The surface this binder covers belongs to a bacterial response regulator and is made of helices and adjoining loops, with nonpolar patches set among charged side chains. The binder, a 90-residue miniprotein, lays its strands across it. All structures and binding effects here are model predictions, and experiments might show something different.

Target sequence: MASKILYIEDNPYAVQLVRDVMEIYGYELIEAYDGLTGVAVAARERPDLILMDINLPGIDGLEATSRLKASPELSYIPVIAVTANTSYGDRQRCIEAGCDGYVPKPVSIRDLMDTVRAFLVGIPSDTKTASPAPSSASASAFSAQK

Starting binder: MSDEEVIEIVDIRYRTRRGREVTFEALIGRRKGERRYVLNFEDEEVAEEVREKMERFYRENGYEVTVRVIPPFEEGGRILFHVSMKAVKR

The two are predicted to dock like this:
Amino acid sequence: MASKILYIEDNPYAVQLVRDVMEIYGYELIEAYDGLTGVAVAARERPDLILMDINLPGIDGLEATSRLKASPELSYIPVIAVTANTSYGDRQRCIEAGCDGYVPKPVSIRDLMDTVRAFLVGIPSDTKTASPAPSSASASAFSAQK
Amino acid sequence: MSDEEVIEIVDIRYRTRRGREVTFEALIGRRKGERRYVLNFEDEEVAEEVREKMERFYRENGYEVTVRVIPPFEEGGRILFHVSMKAVKR
Repeated sequence: MASKILYIEDNPYAVQLVRDVMEIYGYELIEAYDGLTGVAVAARERPDLILMDINLPGIDGLEATSRLKASPELSYIPVIAVTANTSYGDRQRCIEAGCDGYVPKPVSIRDLMDTVRAFLVGIPSDTKTASPAPSSASASAFSAQK
Repeated sequence: MSDEEVIEIVDIRYRTRRGREVTFEALIGRRKGERRYVLNFEDEEVAEEVREKMERFYRENGYEVTVRVIPPFEEGGRILFHVSMKAVKR
């Protein structure tokens, strides 16, 4: 059964990027476009992991996270903060709200998937690689004199 | 249909038509008869050149190509140019 990931993010273009990534990995992505809807969808769908943008309309991602972690039925779900602001104070606020992980914006596909797969323990990973040189086969496709 | 898929995330070094070298991140999914790409760019010229070359290459080689180009959007203080492509050989 494919892992189910909820992405709570108000920018539909950011959602589509992540959806395209998750489809390649075979994960099911469900989305919510504001914090209140995100909490409701999490309760209904019980995803295996939540990607939480902090800057959301309505209640923000920190408040949404606090609500999820206050619920005994939902508090076990890993919550990964996705945020452009990496200041010390913002990281501390994410920790205090109960975030389990953190991915900076703009999202690197490698950083995102390394973090997601680390929290989906027991899911086979095919690309947990620290910045290796591209493989010759892959690079040849993009050497695209073709 | 097999669900055996090889997935790679690579940094691609690319030389533009004007001779400029850039690097961009690519997610590549490969299955029997199918290639899927998620490409992230921070440079519009590079995004257009790479999309055009890849689309032409696959179409000239008998693939049905579906391309999604997301309108440029700001994320983390950067403007992103996202291209998704699927090539299926029949």

Each step swaps binder residues in the best design so far and is judged against that design.

## Step 1: three strand positions

Glu8 to Thr, Leu27 to Ile and Glu75 to Arg are together predicted to be harmful. The binder's Leu27 lies against target Val21, Ile24, Tyr25 and Ile109, whereas Ile keeps only the two isoleucines. Thr8 loses a hydrogen bond to target Ser138, and Arg75 leaves the target's Lys105–Val107 loop, perhaps repelled by the lysine. The binder also shifts, and no single swap can be blamed.

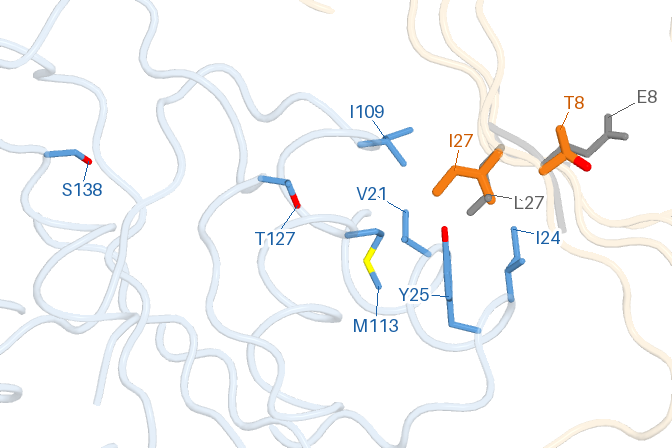
Leu27 to Ile and Glu8 to Thr, with old side chains in gray, new ones in orange and target residues, including Ile24, Ile109 and Ser138, in blue. Throughout, dashed lines are the polar contacts of just the one model drawn; a bond that most other predictions lack is treated as absent in the text.

## Step 2: an amide in a loop

Ile70 to Gln is predicted to be very harmful. The isoleucine rests against target Tyr13 and Gln16, and with glutamine the binder can no longer be placed reliably. A flexible, polar side chain probably makes a poor substitute for this compact nonpolar one.

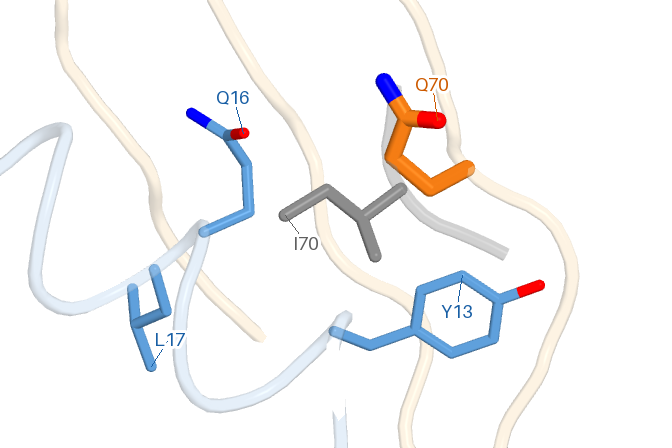
Ile70 to Gln, laid onto the earlier pose, beside target Tyr13, Gln16 and Leu17.

## Step 3: two positive charges

Pairing Phe73 to Lys with Glu75 to Arg is predicted to be strongly harmful. The binder's Phe73 covers target Tyr13 and Ala14, while lysine keeps neither contact and makes only a backbone hydrogen bond to target Asn11. Arg75 again lets go of the target's loop, and the binder shifts.

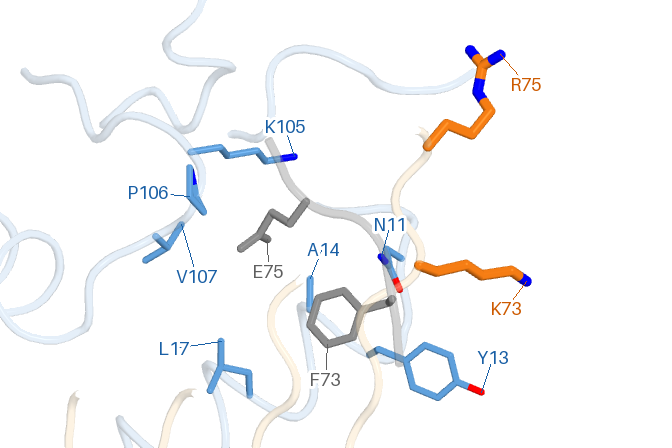
Phe73 to Lys and Glu75 to Arg near target Tyr13, Ala14, Lys105 and Pro106.

## Step 4: methionine, proline and lysine

Gly29 to Met, Val38 to Pro and Arg78 to Lys are predicted to do great harm, leaving the binding position uncertain. Before the swaps, Gly29 grazes target Ile24, Val38 meets target Asp20, Val21 and Ile109, and Arg78 meets target Pro106. Proline lacks the backbone NH that pairs strands, making it a plausible but unproven cause.

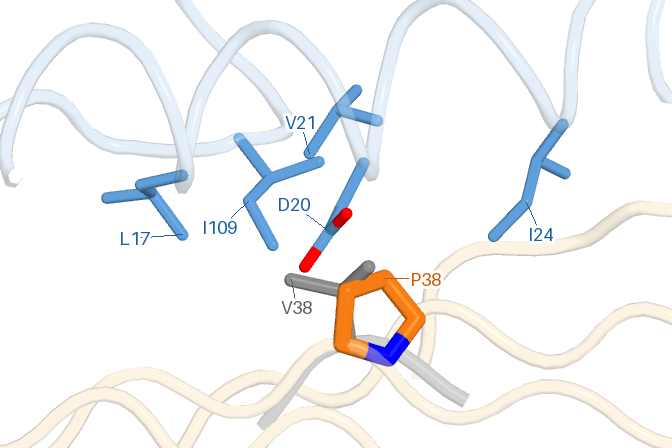
Val38 to Pro near target Asp20, Val21 and Ile109.

## Step 5: positions 27 and 70

The combination of Leu27 to Tyr and Ile70 to Leu is predicted to be very harmful. No dependable pose emerges. Tyrosine may be too bulky for the leucine's place between target Val21, Ile24, Tyr25 and Ile109, and the different branching of Leu70 may fit less well beside target Tyr13.

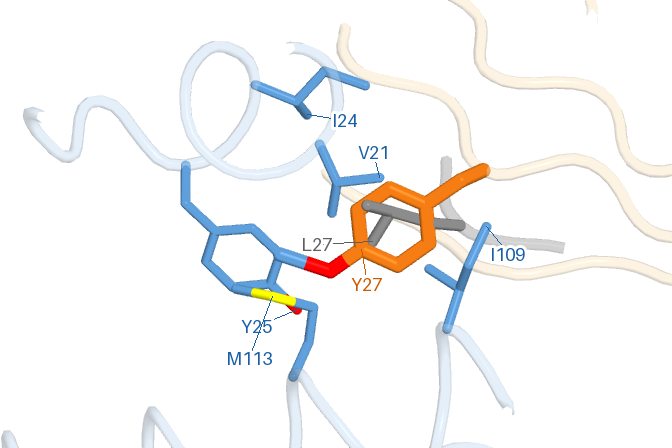
Leu27 to Tyr among target Val21, Ile24, Tyr25 and Ile109.

## Step 6: proline in a loop

Lys32 to Pro is predicted to be helpful. Neither residue makes lasting contact with the target, although the binder's Ser84 gains a hydrogen bond to target Asp20. Proline restricts the backbone and may steady this loop, but the contacts do not establish the cause. Pro32 is carried forward, replacing the starting design as the basis for comparison.

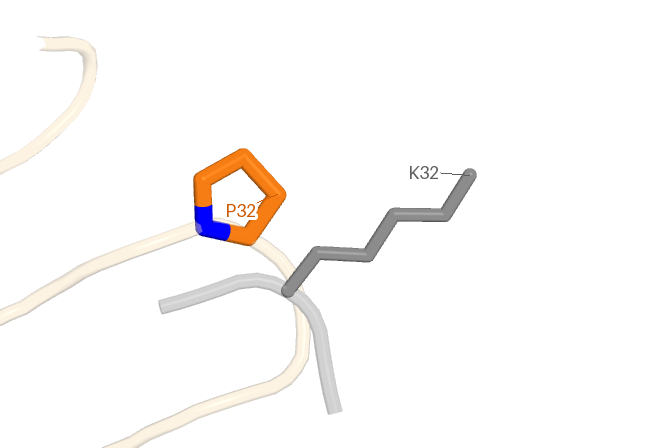
Lys32 to Pro, with no target residue close enough to draw.

## Step 7: the edge of the interface

Together, Glu5 to Asp, Glu8 to Gly and Gly29 to Ala are predicted to be harmful. Asp5 loses a faint contact with target Ile24, Gly8 loses others with the target's tail, and Ala29 brushes target Ile24 as glycine does. Such small changes explain little, though glycine at position 8 could loosen its strand.

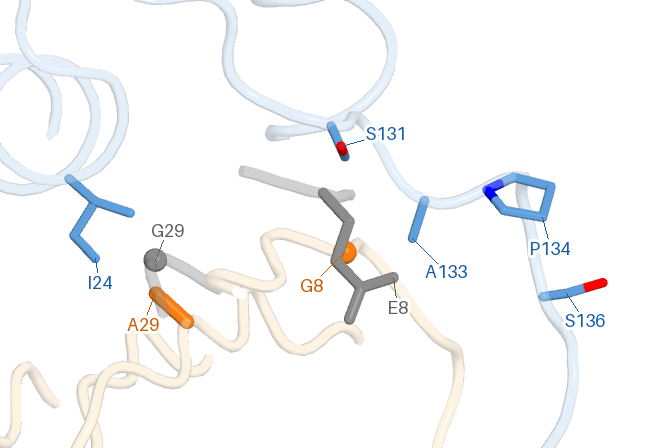
Glu8 to Gly and Gly29 to Ala near target Ile24, Ala133, Pro134 and Ser136.

## Step 8: positions 30, 57 and 78

Arg30 to Thr, Phe57 to Tyr and Arg78 to Lys are predicted to be harmless, with no clear gain. Thr30 gives up light contacts with target Ser136 and Ala137, Tyr57 reaches target Ala141 from the binder's helix, and Lys78 skims target Pro106 just as arginine does. These peripheral changes may be too small to matter, and they are not kept.

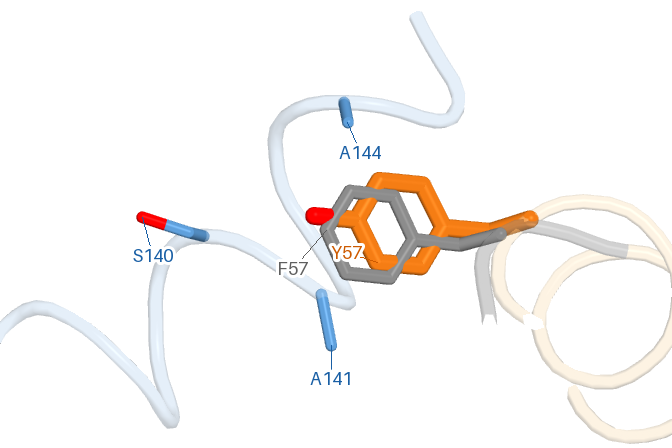
Phe57 to Tyr beside target Ser140, Ala141 and Ala144.

## Step 9: positions 9 and 68

Ile9 to Leu with Arg68 to Asn is predicted to be harmful. Leu9 preserves the contacts with target Ile109 and Arg110. The short, neutral Asn68, however, loses both the salt bridge to target Asp20 and the contact with target Gln16, and the binder's Ser84 loses its hydrogen bond to that aspartate. Reduced pairing with the acid is the likelier explanation.

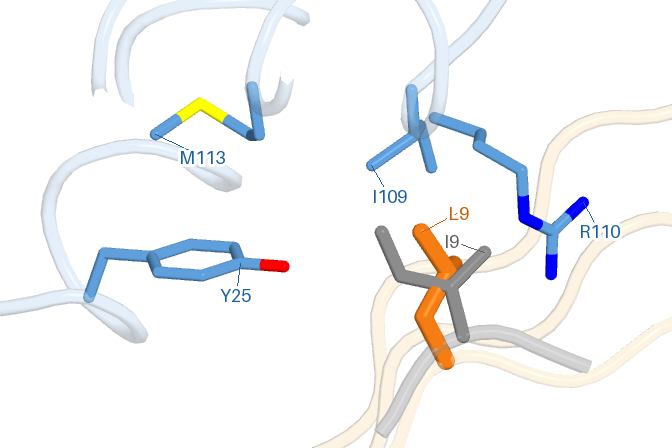
Ile9 to Leu beside target Tyr25, Ile109, Arg110 and Met113.

## Step 10: positions 27, 53 and 84

Leu27 to Phe, Lys53 to Arg and Ser84 to Ala are predicted to be severely harmful, and the binder finds no reliable placement. Lys53 has no lasting target contact to lose, but Ala84 cannot make serine's hydrogen bond to target Asp20. As in step 5, a ring may also crowd the site that Leu27 fills.

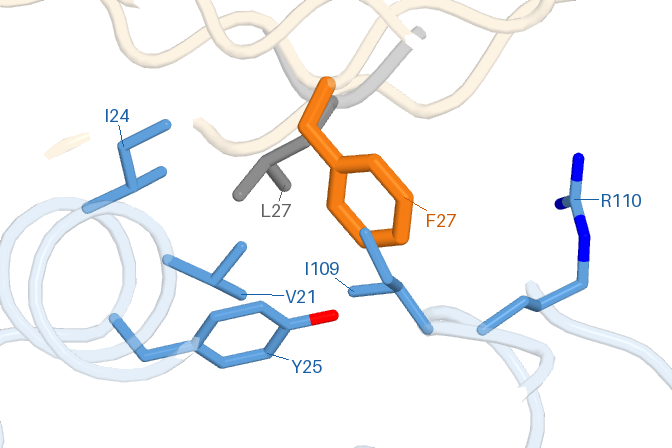
Leu27 to Phe among target Val21, Ile24, Tyr25 and Ile109.

## Step 11: larger nonpolar side chains

Introducing Arg30 to Phe, Met54 to Trp and Pro71 to Ile is predicted to be very harmful. Trp54, on the binder's helix, loses methionine's contact with target Phe142, and Phe30 makes no lasting contact with the target's tail. Ile71 still meets target Tyr13, but may leave its loop more flexible than proline does.

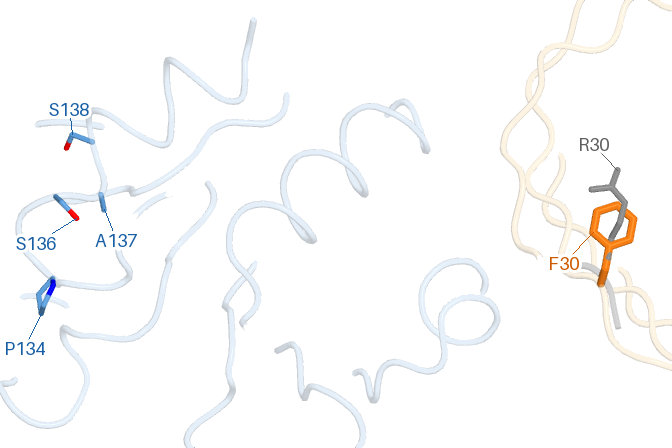
Arg30 to Phe near target Pro134, Ser136, Ala137 and Ser138.

## Step 12: threonine in a loop

Ile70 to Thr is predicted to be harmful. Threonine branches as isoleucine does and keeps target Tyr13 and Gln16, but no longer reaches target Leu17. New contacts, from the binder's Asn40 to that leucine and its His82 to target Asp20, do not compensate. Taken with the Gln and Leu variants, this suggests that both shape and nonpolar character matter here.

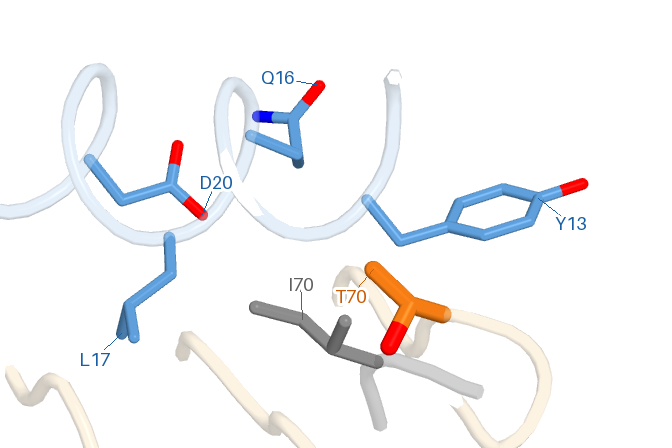
Ile70 to Thr beside target Tyr13, Gln16 and Leu17.

## Step 13: two acids and a ring

Glu25 to Asp, Phe73 to Tyr and Glu75 to Met are jointly predicted to be very harmful. The binder's Glu25 hydrogen bonds to the backbone of target Ile109 and Arg110, which the shorter aspartate apparently cannot reach. Tyr73 keeps target Tyr13 and Ala14. Met75 stays against target Lys105 and Pro106 and removes a like charge near target Glu9, but loses the hydrogen bond to the backbone of target Val107.

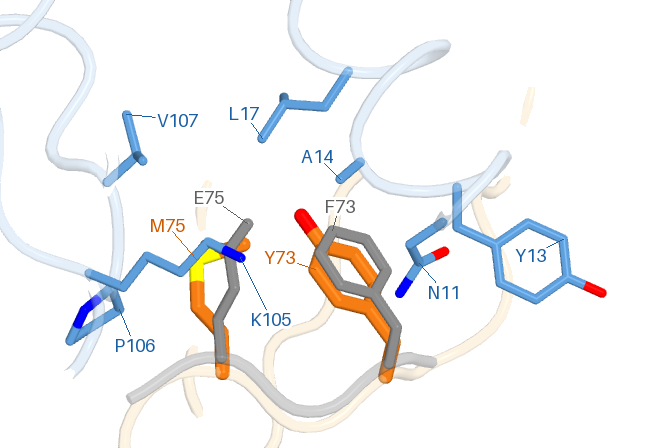
Glu75 to Met and Phe73 to Tyr near target Tyr13, Ala14, Lys105, Pro106 and Val107.

## Step 14: positions 30 and 40

Arg30 to Thr with Asn40 to Leu is predicted to be helpful. Asn40 only skims target Val107 and Ile109, whereas leucine settles against target Leu17, which the binder's Phe73 now meets too. Its His82 takes over from Ser84 in hydrogen bonding to target Asp20. Thr30 loses its light contacts with the tail, so better nonpolar burial at position 40 seems the likelier cause, though it is not tested alone. Both swaps join Pro32 in the best design so far.

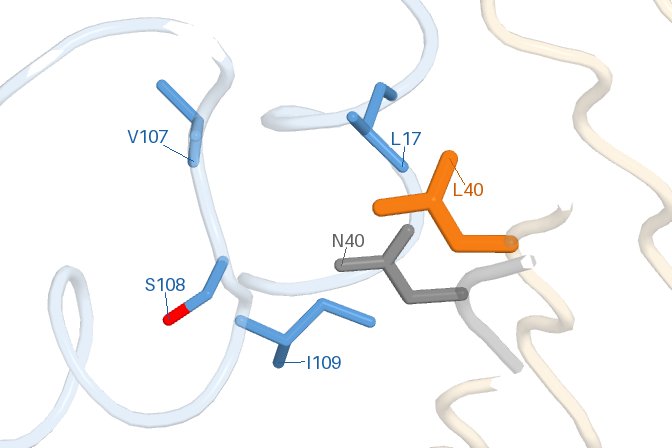
Asn40 to Leu beside target Leu17, Val107 and Ile109.

## Step 15: near the binder's N terminus

Glu5 to Leu is predicted to be highly harmful. The loop glutamate lightly touches target Ile24, but leucine lies against target Tyr13, with the binder in a different pose. An exposed nonpolar side chain may encourage a competing arrangement.

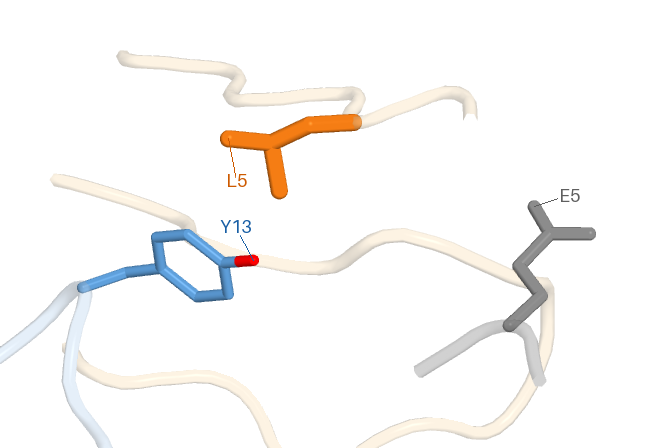
Glu5 to Leu near target Tyr13, with the old binder laid onto the new pose.

## Step 16: a leucine and two tyrosines

Glu5 to Leu, Phe57 to Tyr and Phe73 to Tyr are also predicted to be very harmful. The pose again differs: Leu5 meets target Tyr13, Tyr57 meets target Gln16, and position 73 loses target Tyr13, Ala14 and Leu17. Since Leu5 alone changes the pose, this says little about either tyrosine.

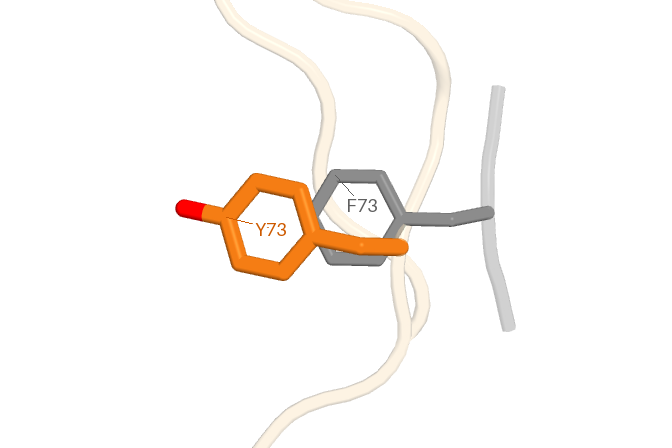
Phe73 to Tyr, with the old binder laid onto the new pose and no target residue close enough to draw.

## Step 17: positions 25, 72 and 82

Glu25 to Ile, Pro72 to Trp and His82 to Arg are predicted to do great harm. Arg82 forms a salt bridge with target Asp20, and Trp72 trades a faint contact with target Tyr13 for target Leu17. Yet the binder's Phe73 loses target Ala14 and Leu17, and Ile25 cannot make glutamate's hydrogen bonds to the target backbone. The losses appear to outweigh the new contacts.

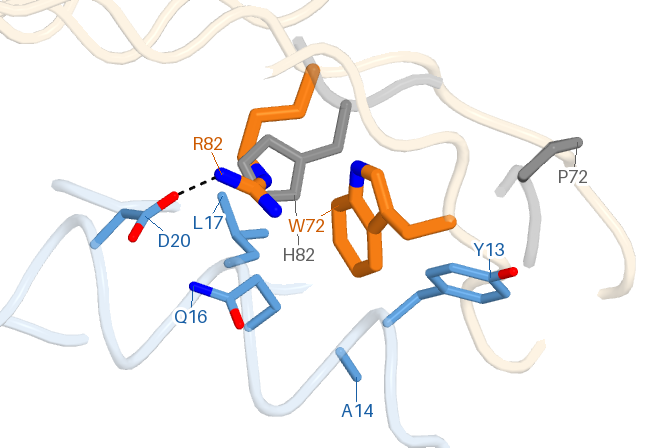
His82 to Arg and Pro72 to Trp near target Tyr13, Gln16, Leu17 and Asp20.

## Step 18: two aspartates and an alanine

Glu8 to Asp, Gly29 to Ala and Glu75 to Asp are predicted to be helpful. Asp75 keeps the salt bridge to target Lys105, the contact with target Pro106 and the hydrogen bond to target Val107, while no longer sitting close to target Glu9. Less repulsion may contribute, as may a strand steadied by Ala29, which still brushes target Ile24. Asp8 loses a hydrogen bond to target Ser136. All three are kept, and their separate effects remain unknown.

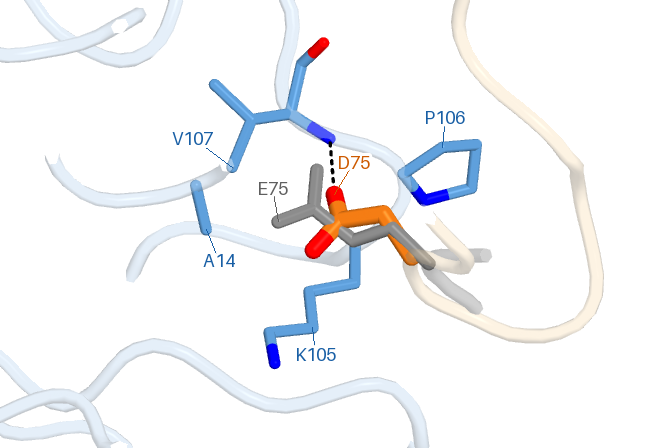
Glu75 to Asp beside target Lys105, Pro106 and Val107.

## What this target wants

The best design overall comes from step 18 and carries Asp8, Ala29, Thr30, Pro32, Leu40 and Asp75. It is predicted to be far better than the starting binder, with a confidently modelled interface.

Final binder: MSDEEVIDIVDIRYRTRRGREVTFEALIATRPGERRYVLLFEDEEVAEEVREKMERFYRENGYEVTVRVIPPFEDGGRILFHVSMKAVKR

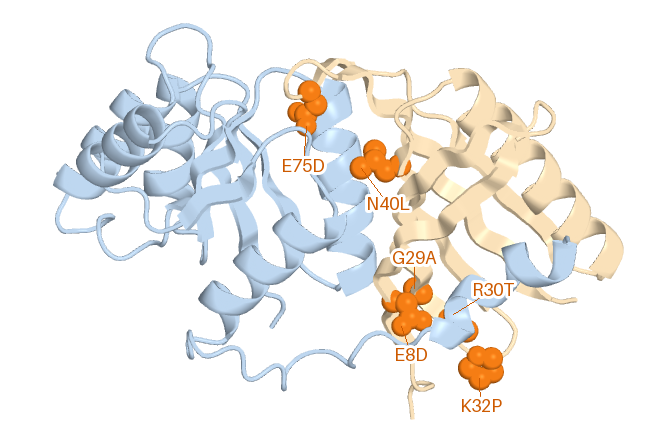
The final complex, with the target pale blue, the binder pale orange and side chains that differ from the start shown as orange spheres.

The predictions favor closely fitted nonpolar side chains. The binder's Ile7, Ile9 and Leu27 cover the patch around target Ile24, Tyr25 and Ile109. Its Leu40, Ile70 and Phe73 cover the region of target Tyr13 and Leu17, and its Met54 helps enclose target Phe142.

Around these, they favor polar groups with the right reach: Glu25 for the backbone of target Ile109 and Arg110, a short acid at position 75 for target Lys105 and Val107, and Arg68 and His82 for target Asp20. Away from the interface, they favor proline at position 32.

They argue against polar residues at binder position 70 and leucine at position 5. On the weaker evidence of combined swaps, they also disfavor rings at 27, proline at 38, positive charges at 73 and 75, and replacing Glu25 or Arg68.